The target was a Rieske domain-containing protein from Planctomycetota.

Target sequence: MSEFQRVASVDDIAPGERIAAIVDDVPVLVLRVGDNYYCIEDVCTHDGQPLTDGPLEGNEITCPRHGARFDVTSGAALSMPAFEAVPTYEVKIEDGAVLVSVT

Starting nanobody sequence: DVQLVESGGGLVQPGGSLRLSCAYSGSTSSIKYIDWYRQAPGKERELVAGIDVASIAAADSTNYADSVKGRFTISRDSAKNTVYLQMNSLKPEDTAVYYCNALVKRGGYPYNYWGQGTQVTVSS

Structure prediction before any mutation:
């Protein structure tokens, strides 16, 4: 069952920015790209390090340790050394509230 | 730490009204949002209404689920550290356990604190 909970309001995240959150013990990033919100697990699948502070350019976040790149919209690994996608999670917007479900 | 105590639940007939209270205490200056959720048996927990309790703006910033807009009103009394949910025109589908939730930002990460819930039953 999907259980959504609020992590922010839409204006708490500037365009091109992200916030870190913990939802049901899962560390996630909630990212704003243009007018869209995405959620990925806060983990580089190459080395297990957080993606929290990784540069975000367009739809691509870069792991700060080894430079692996991921598409935040799909979780897809875009460059070596990573080849596994990062998990993604549902985001929905209700009356200006940003909600995330990790289930 | 933040503590939340809900009250005001009960049994009511369709079309009736109830007012729920959420009293919050502890490290209250860190609370950004107080939200009401509800969970009916066998259903997902859903956000019902929320309010920004950190804002000093004259008008409260609030949000509502579509299913309750126009029937429910969330409000606050900052002097009493209490948020209210006025529930009017109640329907059987509003039957649920209602939970108060505080979203607190501490150390760079938001954290959620939950109350224990109060039962609302709408039945003939």
């Amino acid at each position: 069952m999907s259980e959504f909970q609020r992590v922010a309001s839409v204006d708490d995240i500037a365009p091109g920015e992200r916030i870190a959150a913990i939802v049901d013990d899962v560390p996630v990033l909630v990212l704003r790209v243009g007018d869209n919100y995405y959620c990925i697990e806060d983990v580089c699948t190459h080395d297990g390090q957080p993606l929290t502070d990784g540069p975000l350019e367009g739809n691509e976040i870069t792991c700060p340790r080894h430079g692996a790149r991921f598409d935040v919209t799909s979780g897809a690994a875009l460059s070596m050394p990573a080849f596994e996608a990062v998990p993604t999670y549902e985001v929905k917007i209700e009356d200006g509230a940003v909600l995330v479900s990790v289930t | 730490d933040v503590q939340l105590v809900e009250s005001g639940g009960g049994l009511v007939q369709p079309g009736g009204s109830l007012r729920l209270s959420c009293a919050y205490s502890g490290s209250t200056s860190s609370i950004k949002y107080i939200d009401w959720y509800r969970q009916a048996p066998g259903k997902e927990r859903e956000l019902v209404a929320g309010i920004d309790v950190a804002s000093i703006a004259a008008a409260d910033s609030t949000n509502y689920a579509d299913s309750v807009k126009g029937r429910f009103t969330i409000s606050r009394d900052s002097a009493k550290n209490t948020v209210y949910l006025q529930m009017n025109s109640l329907k059987p589908e509003d039957t649920a356990v209602y939970y108060c939730n505080a979203l607190v930002k501490r150390g760079g990460y938001p954290y959620n604190y939950w109350g224990q819930g109060t039962q609302v039953t709408v039945s003939s």

Every structure and outcome described here came from computational prediction, and nothing was measured.

The first round tried Y33W in the nanobody's CDR1, and the variant ranked about level with the starting design. Y33 had rested against target R6 and formed hydrogen bonds with target S9 and D12. Tryptophan kept the R6 contact without those bonds, while new contacts appeared elsewhere, including a hydrogen bond from binder N112 to target Q5. A different aromatic ring thus seemed acceptable but offered no advantage, and tyrosine stayed.

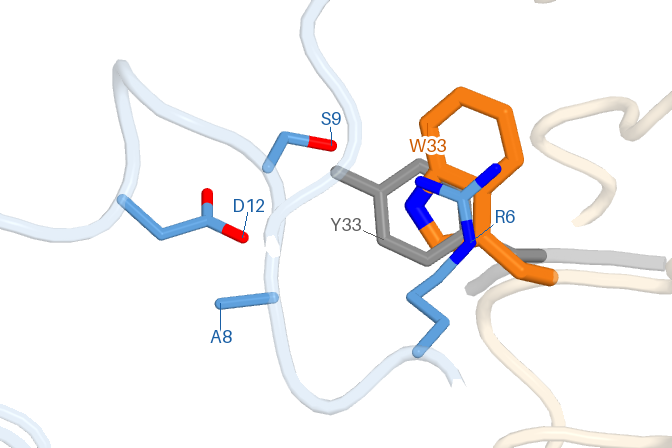
Y33W is shown beside target R6, A8, S9 and D12, with the old side chain in gray, the new one in orange and target residues in blue. In every panel, a dashed line is a polar contact in that particular model; some don't hold up in repeat predictions, and the text doesn't count them.

Round two tried Y33E, which ranked far lower than the start. The variant could not be placed reliably on the target, so it had no contacts to interpret. Glutamate might look like a natural partner for the positive target R6, but it removed the ring that had lain against that arginine and put a negative charge near target D12. Either could have contributed.

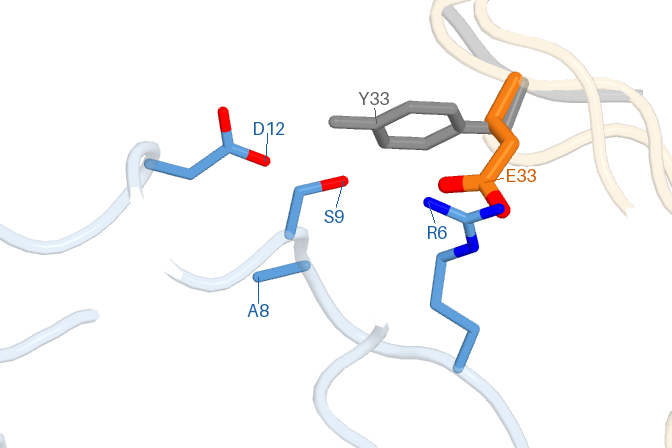
Y33E is overlaid on the earlier design's pose, near target R6, A8, S9 and D12.

In round three, G50R in CDR2 dropped the design far down the ranking. The glycine had only grazed target R6, and with arginine there was no dependable model of the complex. A long, positive side chain next to another arginine plausibly caused repulsion, crowding or both. The starting sequence remained the best design so far.

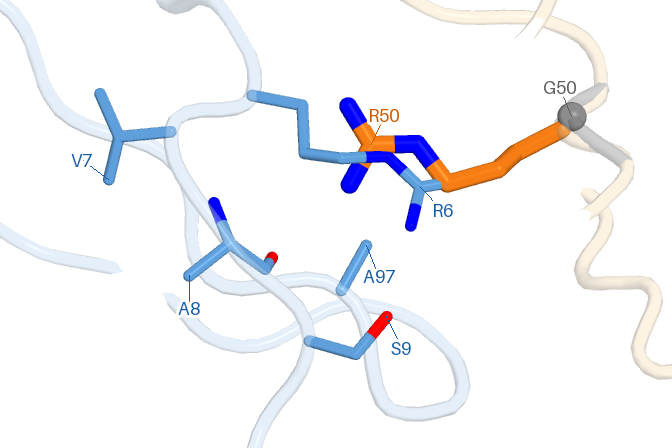
G50R is overlaid on the earlier design's pose, with target R6, V7, A8, S9 and A97.

Round four moved to CDR3 with Y109R and left the ranking essentially unchanged. Tyrosine had lain against target A20 and I22. Arginine kept the A20 contact, gave up I22 and formed a salt bridge with target D42. Charged groups must shed water to pair up, so this exchange of a nonpolar contact for an ionic one may have roughly broken even. It was not carried forward.

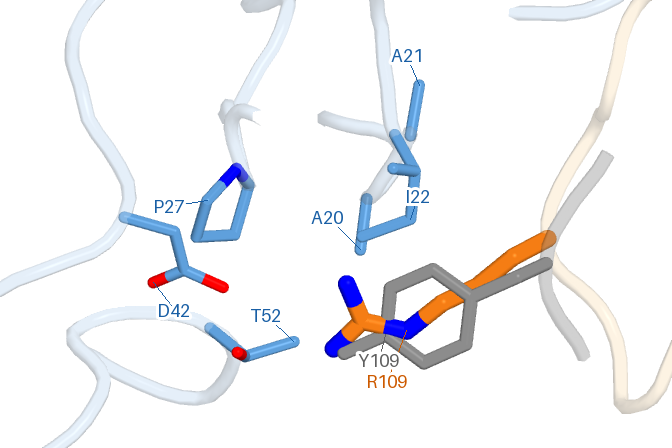
Y109R appears with target A20, A21, I22, P27, D42 and T52.

With Y33S, in round five, the design ranked far lower, and its position on the target became uncertain. Serine has a hydroxyl group, as tyrosine does, but is much shorter and offers no flat face to target R6. Since tryptophan had been tolerated without the hydrogen bonds to target S9 and D12, the large ring looked like the more important feature.

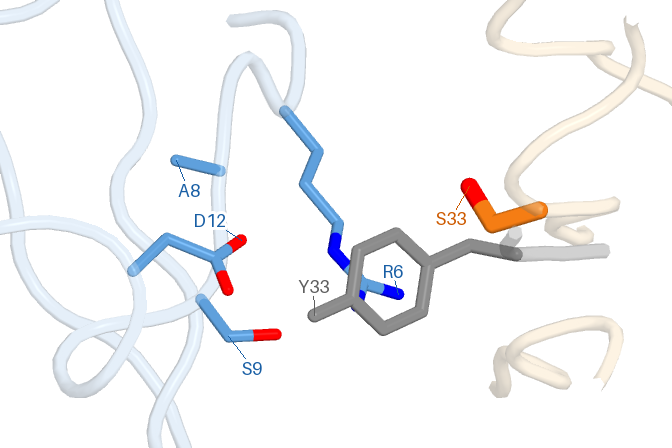
Y33S is shown with target R6, A8, S9 and D12.

Round six introduced I51V in CDR2, and the variant ranked higher than the start. Both isoleucine and the slightly smaller valine made only glancing contact with target R6, and the one difference elsewhere was that binder E44 no longer lay against target M1. These contacts did not explain the gain. The I51V variant became the best design so far and the basis for the next replacement.

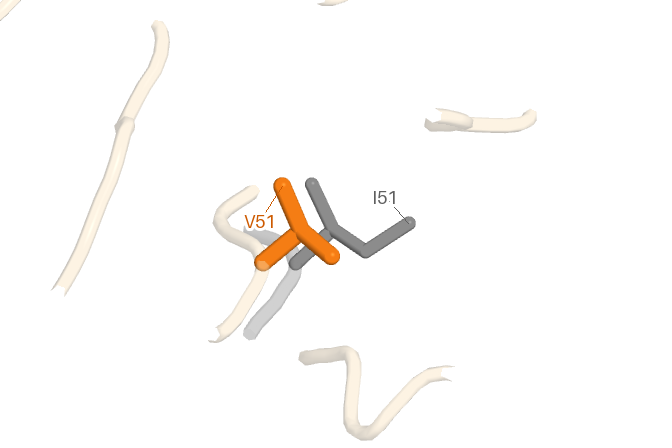
I51V is shown alone, with no target residue close enough to be drawn.

The replacement in round seven, N112D in CDR3, ranked far lower than the best design so far. Asparagine had only brushed target Q5 and I22, yet the aspartate variant gave no trustworthy pose. The two side chains are nearly the same shape, but aspartate is charged and lacks the amide's hydrogen bond donor. Such a charge may have been poorly accommodated beside the nonpolar target I22.

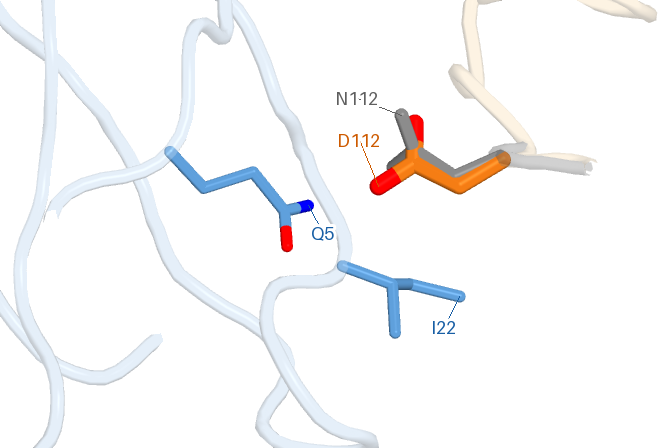
N112D is overlaid on the earlier design's pose, next to target Q5 and I22.

Round eight tested D35G in CDR1, and the ranking fell sharply. D35 had formed a salt bridge with target R6, the same arginine that binder Y33 leaned on. With glycine, the prediction no longer settled on a convincing complex. The likely cause was that R6 had lost its countercharge, although glycine's flexibility could also have loosened this part of the nanobody.

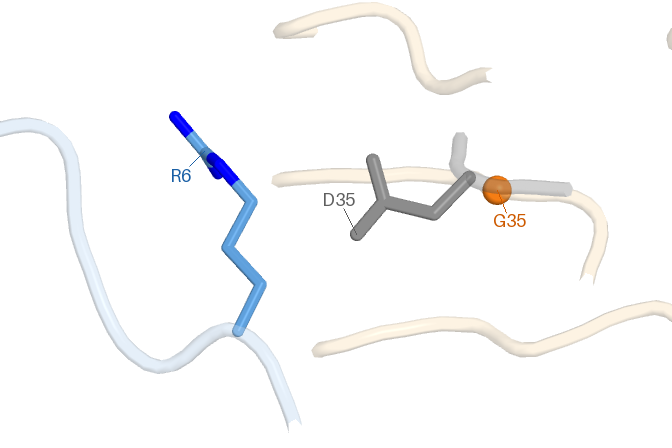
D35G is shown with target R6.

In round nine, Y33A ranked far lower than the best design so far. In that design, tyrosine contacted target R6 and A8 and hydrogen bonded to target S9 and D12, whereas the alanine variant could not be positioned with any certainty. Acidic, small polar and small nonpolar residues had now all fared badly here, and only tryptophan had held level, which pointed to a need for a large aromatic side chain.

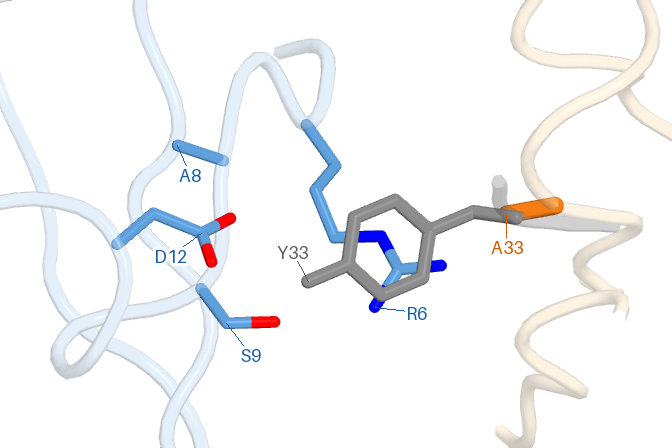
Y33A appears beside target R6, A8, S9 and D12.

Round ten brought G108I into CDR3, and the design ranked higher. Glycine had skimmed target A20, and isoleucine reached only lightly toward target A20 and T52. More changed elsewhere: binder Y109 gained contact with target P27, binder L103 with target R6, and binder E44 with target M1. The benefit may therefore have come indirectly, through a small shift of the loop or the pose. I51V+G108I became the best design so far.

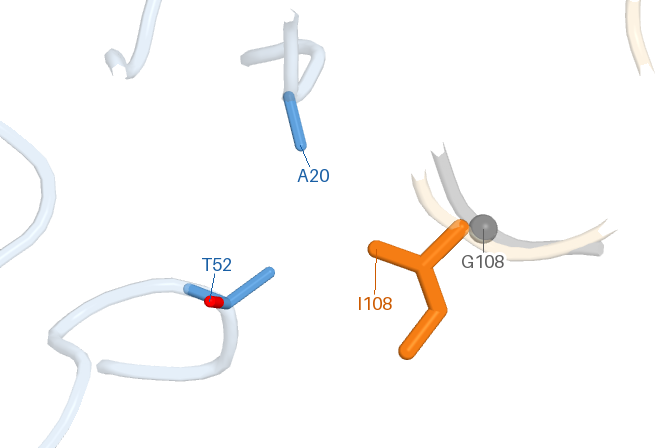
G108I is shown with target A20 and T52.

Round eleven tried P110M in the same loop, and this variant ranked far higher. Proline had sat against target A21. Methionine contacted both I19 and A21, and its backbone formed hydrogen bonds with the backbone of target A20 and I22. Its neighbors also engaged: binder I108 settled against target T52, binder Y111 met target I22, and binder N112 hydrogen bonded to target Q5. Some contacts of binder Y33 and E44 were lost.

Proline has no backbone NH to donate and restricts the shape of the chain, so removing it probably let CDR3 pair with the target strand. This round alone could not separate that effect from the contribution of methionine's side chain. I51V+G108I+P110M was carried forward.

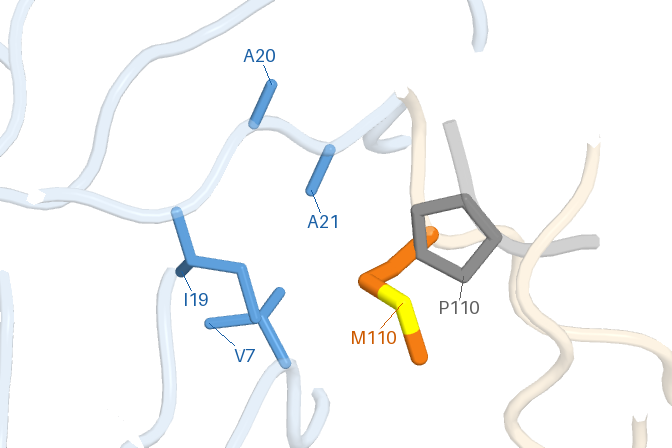
P110M appears with target V7, I19, A20 and A21.

In round twelve, G50Q ranked on a par with the best design so far. Where glycine had hardly reached target R6, glutamine hydrogen bonded to it and to the backbone of target D95. However, binder N63 lost its contacts with those same residues, binder Y64 lost its backbone hydrogen bond to D95, and binder D66 came close to that like-charged aspartate. The gains and losses apparently canceled, and glycine stayed. The site could evidently accept a neutral side chain, suggesting that arginine's charge or greater length had been the earlier problem.

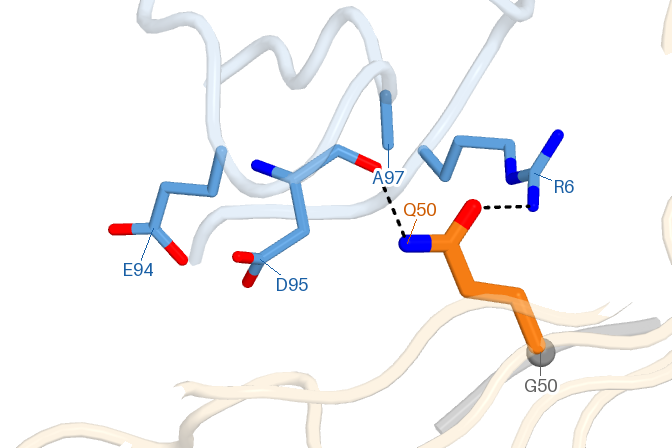
G50Q is shown with target R6, E94, D95 and A97.

Round thirteen reversed an earlier replacement with I108G, and the ranking hardly moved. Glycine gave up the contact with target T52 and only grazed target A20, while binder Y109 lost its contact with target P27. The advantage isoleucine had shown before P110M was no longer apparent, perhaps because backbone pairing now held the loop in place. The value of a replacement can depend on its neighbors. With no gain from the reversal, I108 was retained.

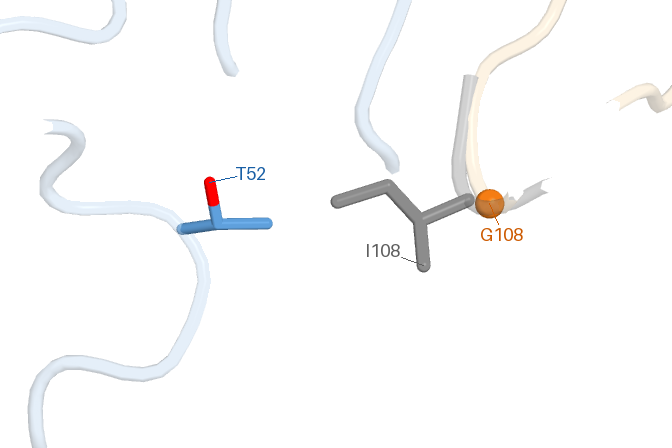
I108G is shown next to target T52.

D35Y, in round fourteen, ranked far lower. Tyrosine lay against target R6 in place of the salt bridge, and binder Y37 gained a hydrogen bond to that arginine. Meanwhile, binder Y33 lost its contact with R6 and its hydrogen bond to target S9, and Y37 came away from target Q5. Both removing and enlarging the side chain at position 35 had now been costly, and the simplest shared explanation was the missing negative charge.

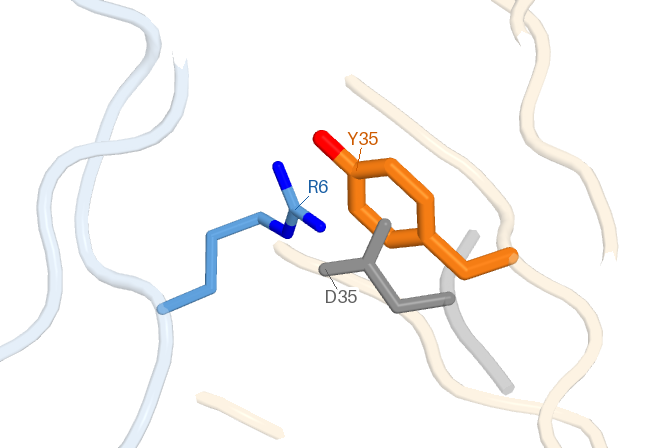
D35Y appears beside target R6.

Round fifteen tested M110N, which ranked about even with the best design so far. Asparagine lost the contact with target I19, kept the one with A21 and added a hydrogen bond to the backbone of target V7. The backbone pairing with target A20 and I22 survived. That such different side chains performed alike suggested that the large gain from P110M had come mainly from freeing the backbone of proline. Methionine was kept.

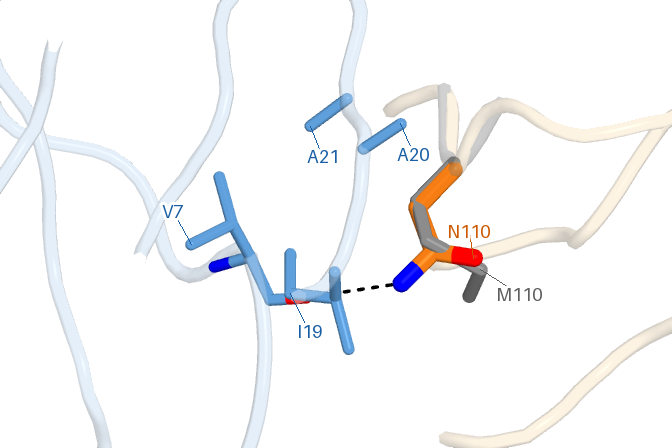
M110N is shown with target V7, I19, A20 and A21.

In round sixteen, I108D made no appreciable difference to the ranking. Aspartate did not rest on target T52 as isoleucine had, and it made only slight contact with target A20, while binder Y109 gained a hydrogen bond to T52. With M110 present, position 108 had accepted a nonpolar side chain, a charged one or none, as might be expected at the rim of an interface. The replacement was not adopted.

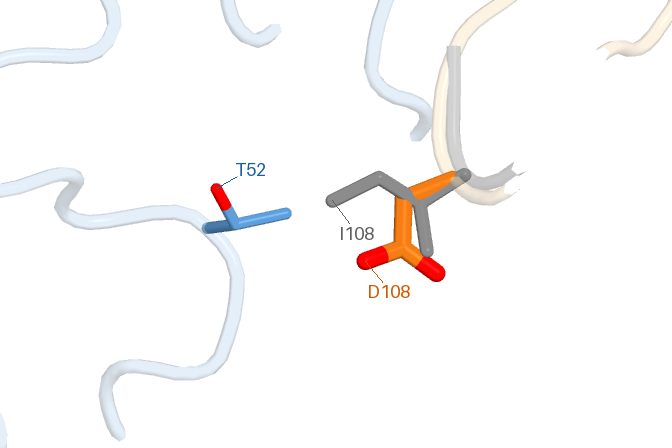
I108D appears with target T52.

The best design overall was I51V+G108I+P110M, which ranked far higher than the start and had a confidently predicted interface.

Final nanobody sequence: DVQLVESGGGLVQPGGSLRLSCAYSGSTSSIKYIDWYRQAPGKERELVAGVDVASIAAADSTNYADSVKGRFTISRDSAKNTVYLQMNSLKPEDTAVYYCNALVKRGIYMYNYWGQGTQVTVSS

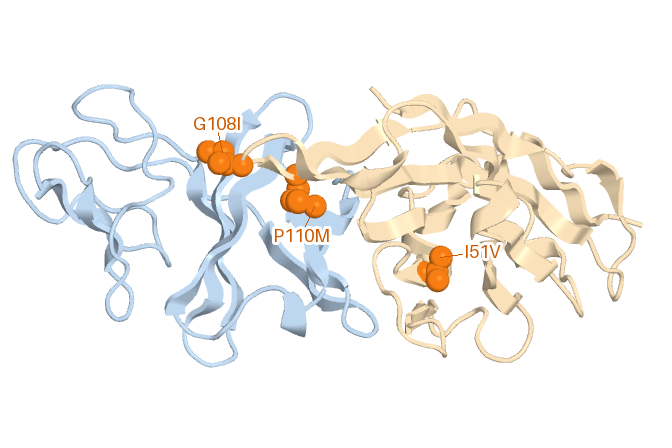
The whole final complex is shown with the target in pale blue, the binder in pale orange and the side chains that differ from the start as orange spheres.

Taken together, the predictions favored a binder that surrounded target R6, with a large aromatic ring at binder position 33 and the negative charge of aspartate at 35. Binder Y37, N63 and L103 also contacted that residue. Around this center, the final model had salt bridges from binder K32, R45 and K69 to target D12, E3 and D95, respectively, although none of these supporting positions was varied.

The predictions also favored a CDR3 able to pair its backbone with the target strand at A20 and I22. That called for a residue with a free backbone NH at binder position 110, where methionine and asparagine served about equally. Neutral asparagine was preferred to aspartate at 112, facing target Q5, and valine to isoleucine at 51, for reasons the contacts did not reveal. Position 108 was permissive once the pairing had formed, and 109 accepted tyrosine or arginine in the starting design.

The choices to avoid, by these predictions, were small or acidic residues at 33, loss of the aspartate at 35, arginine at 50, aspartate at 112 and proline at 110. New salt bridges or hydrogen bonds that came at the expense of existing contacts brought no clear gain in predicted binding.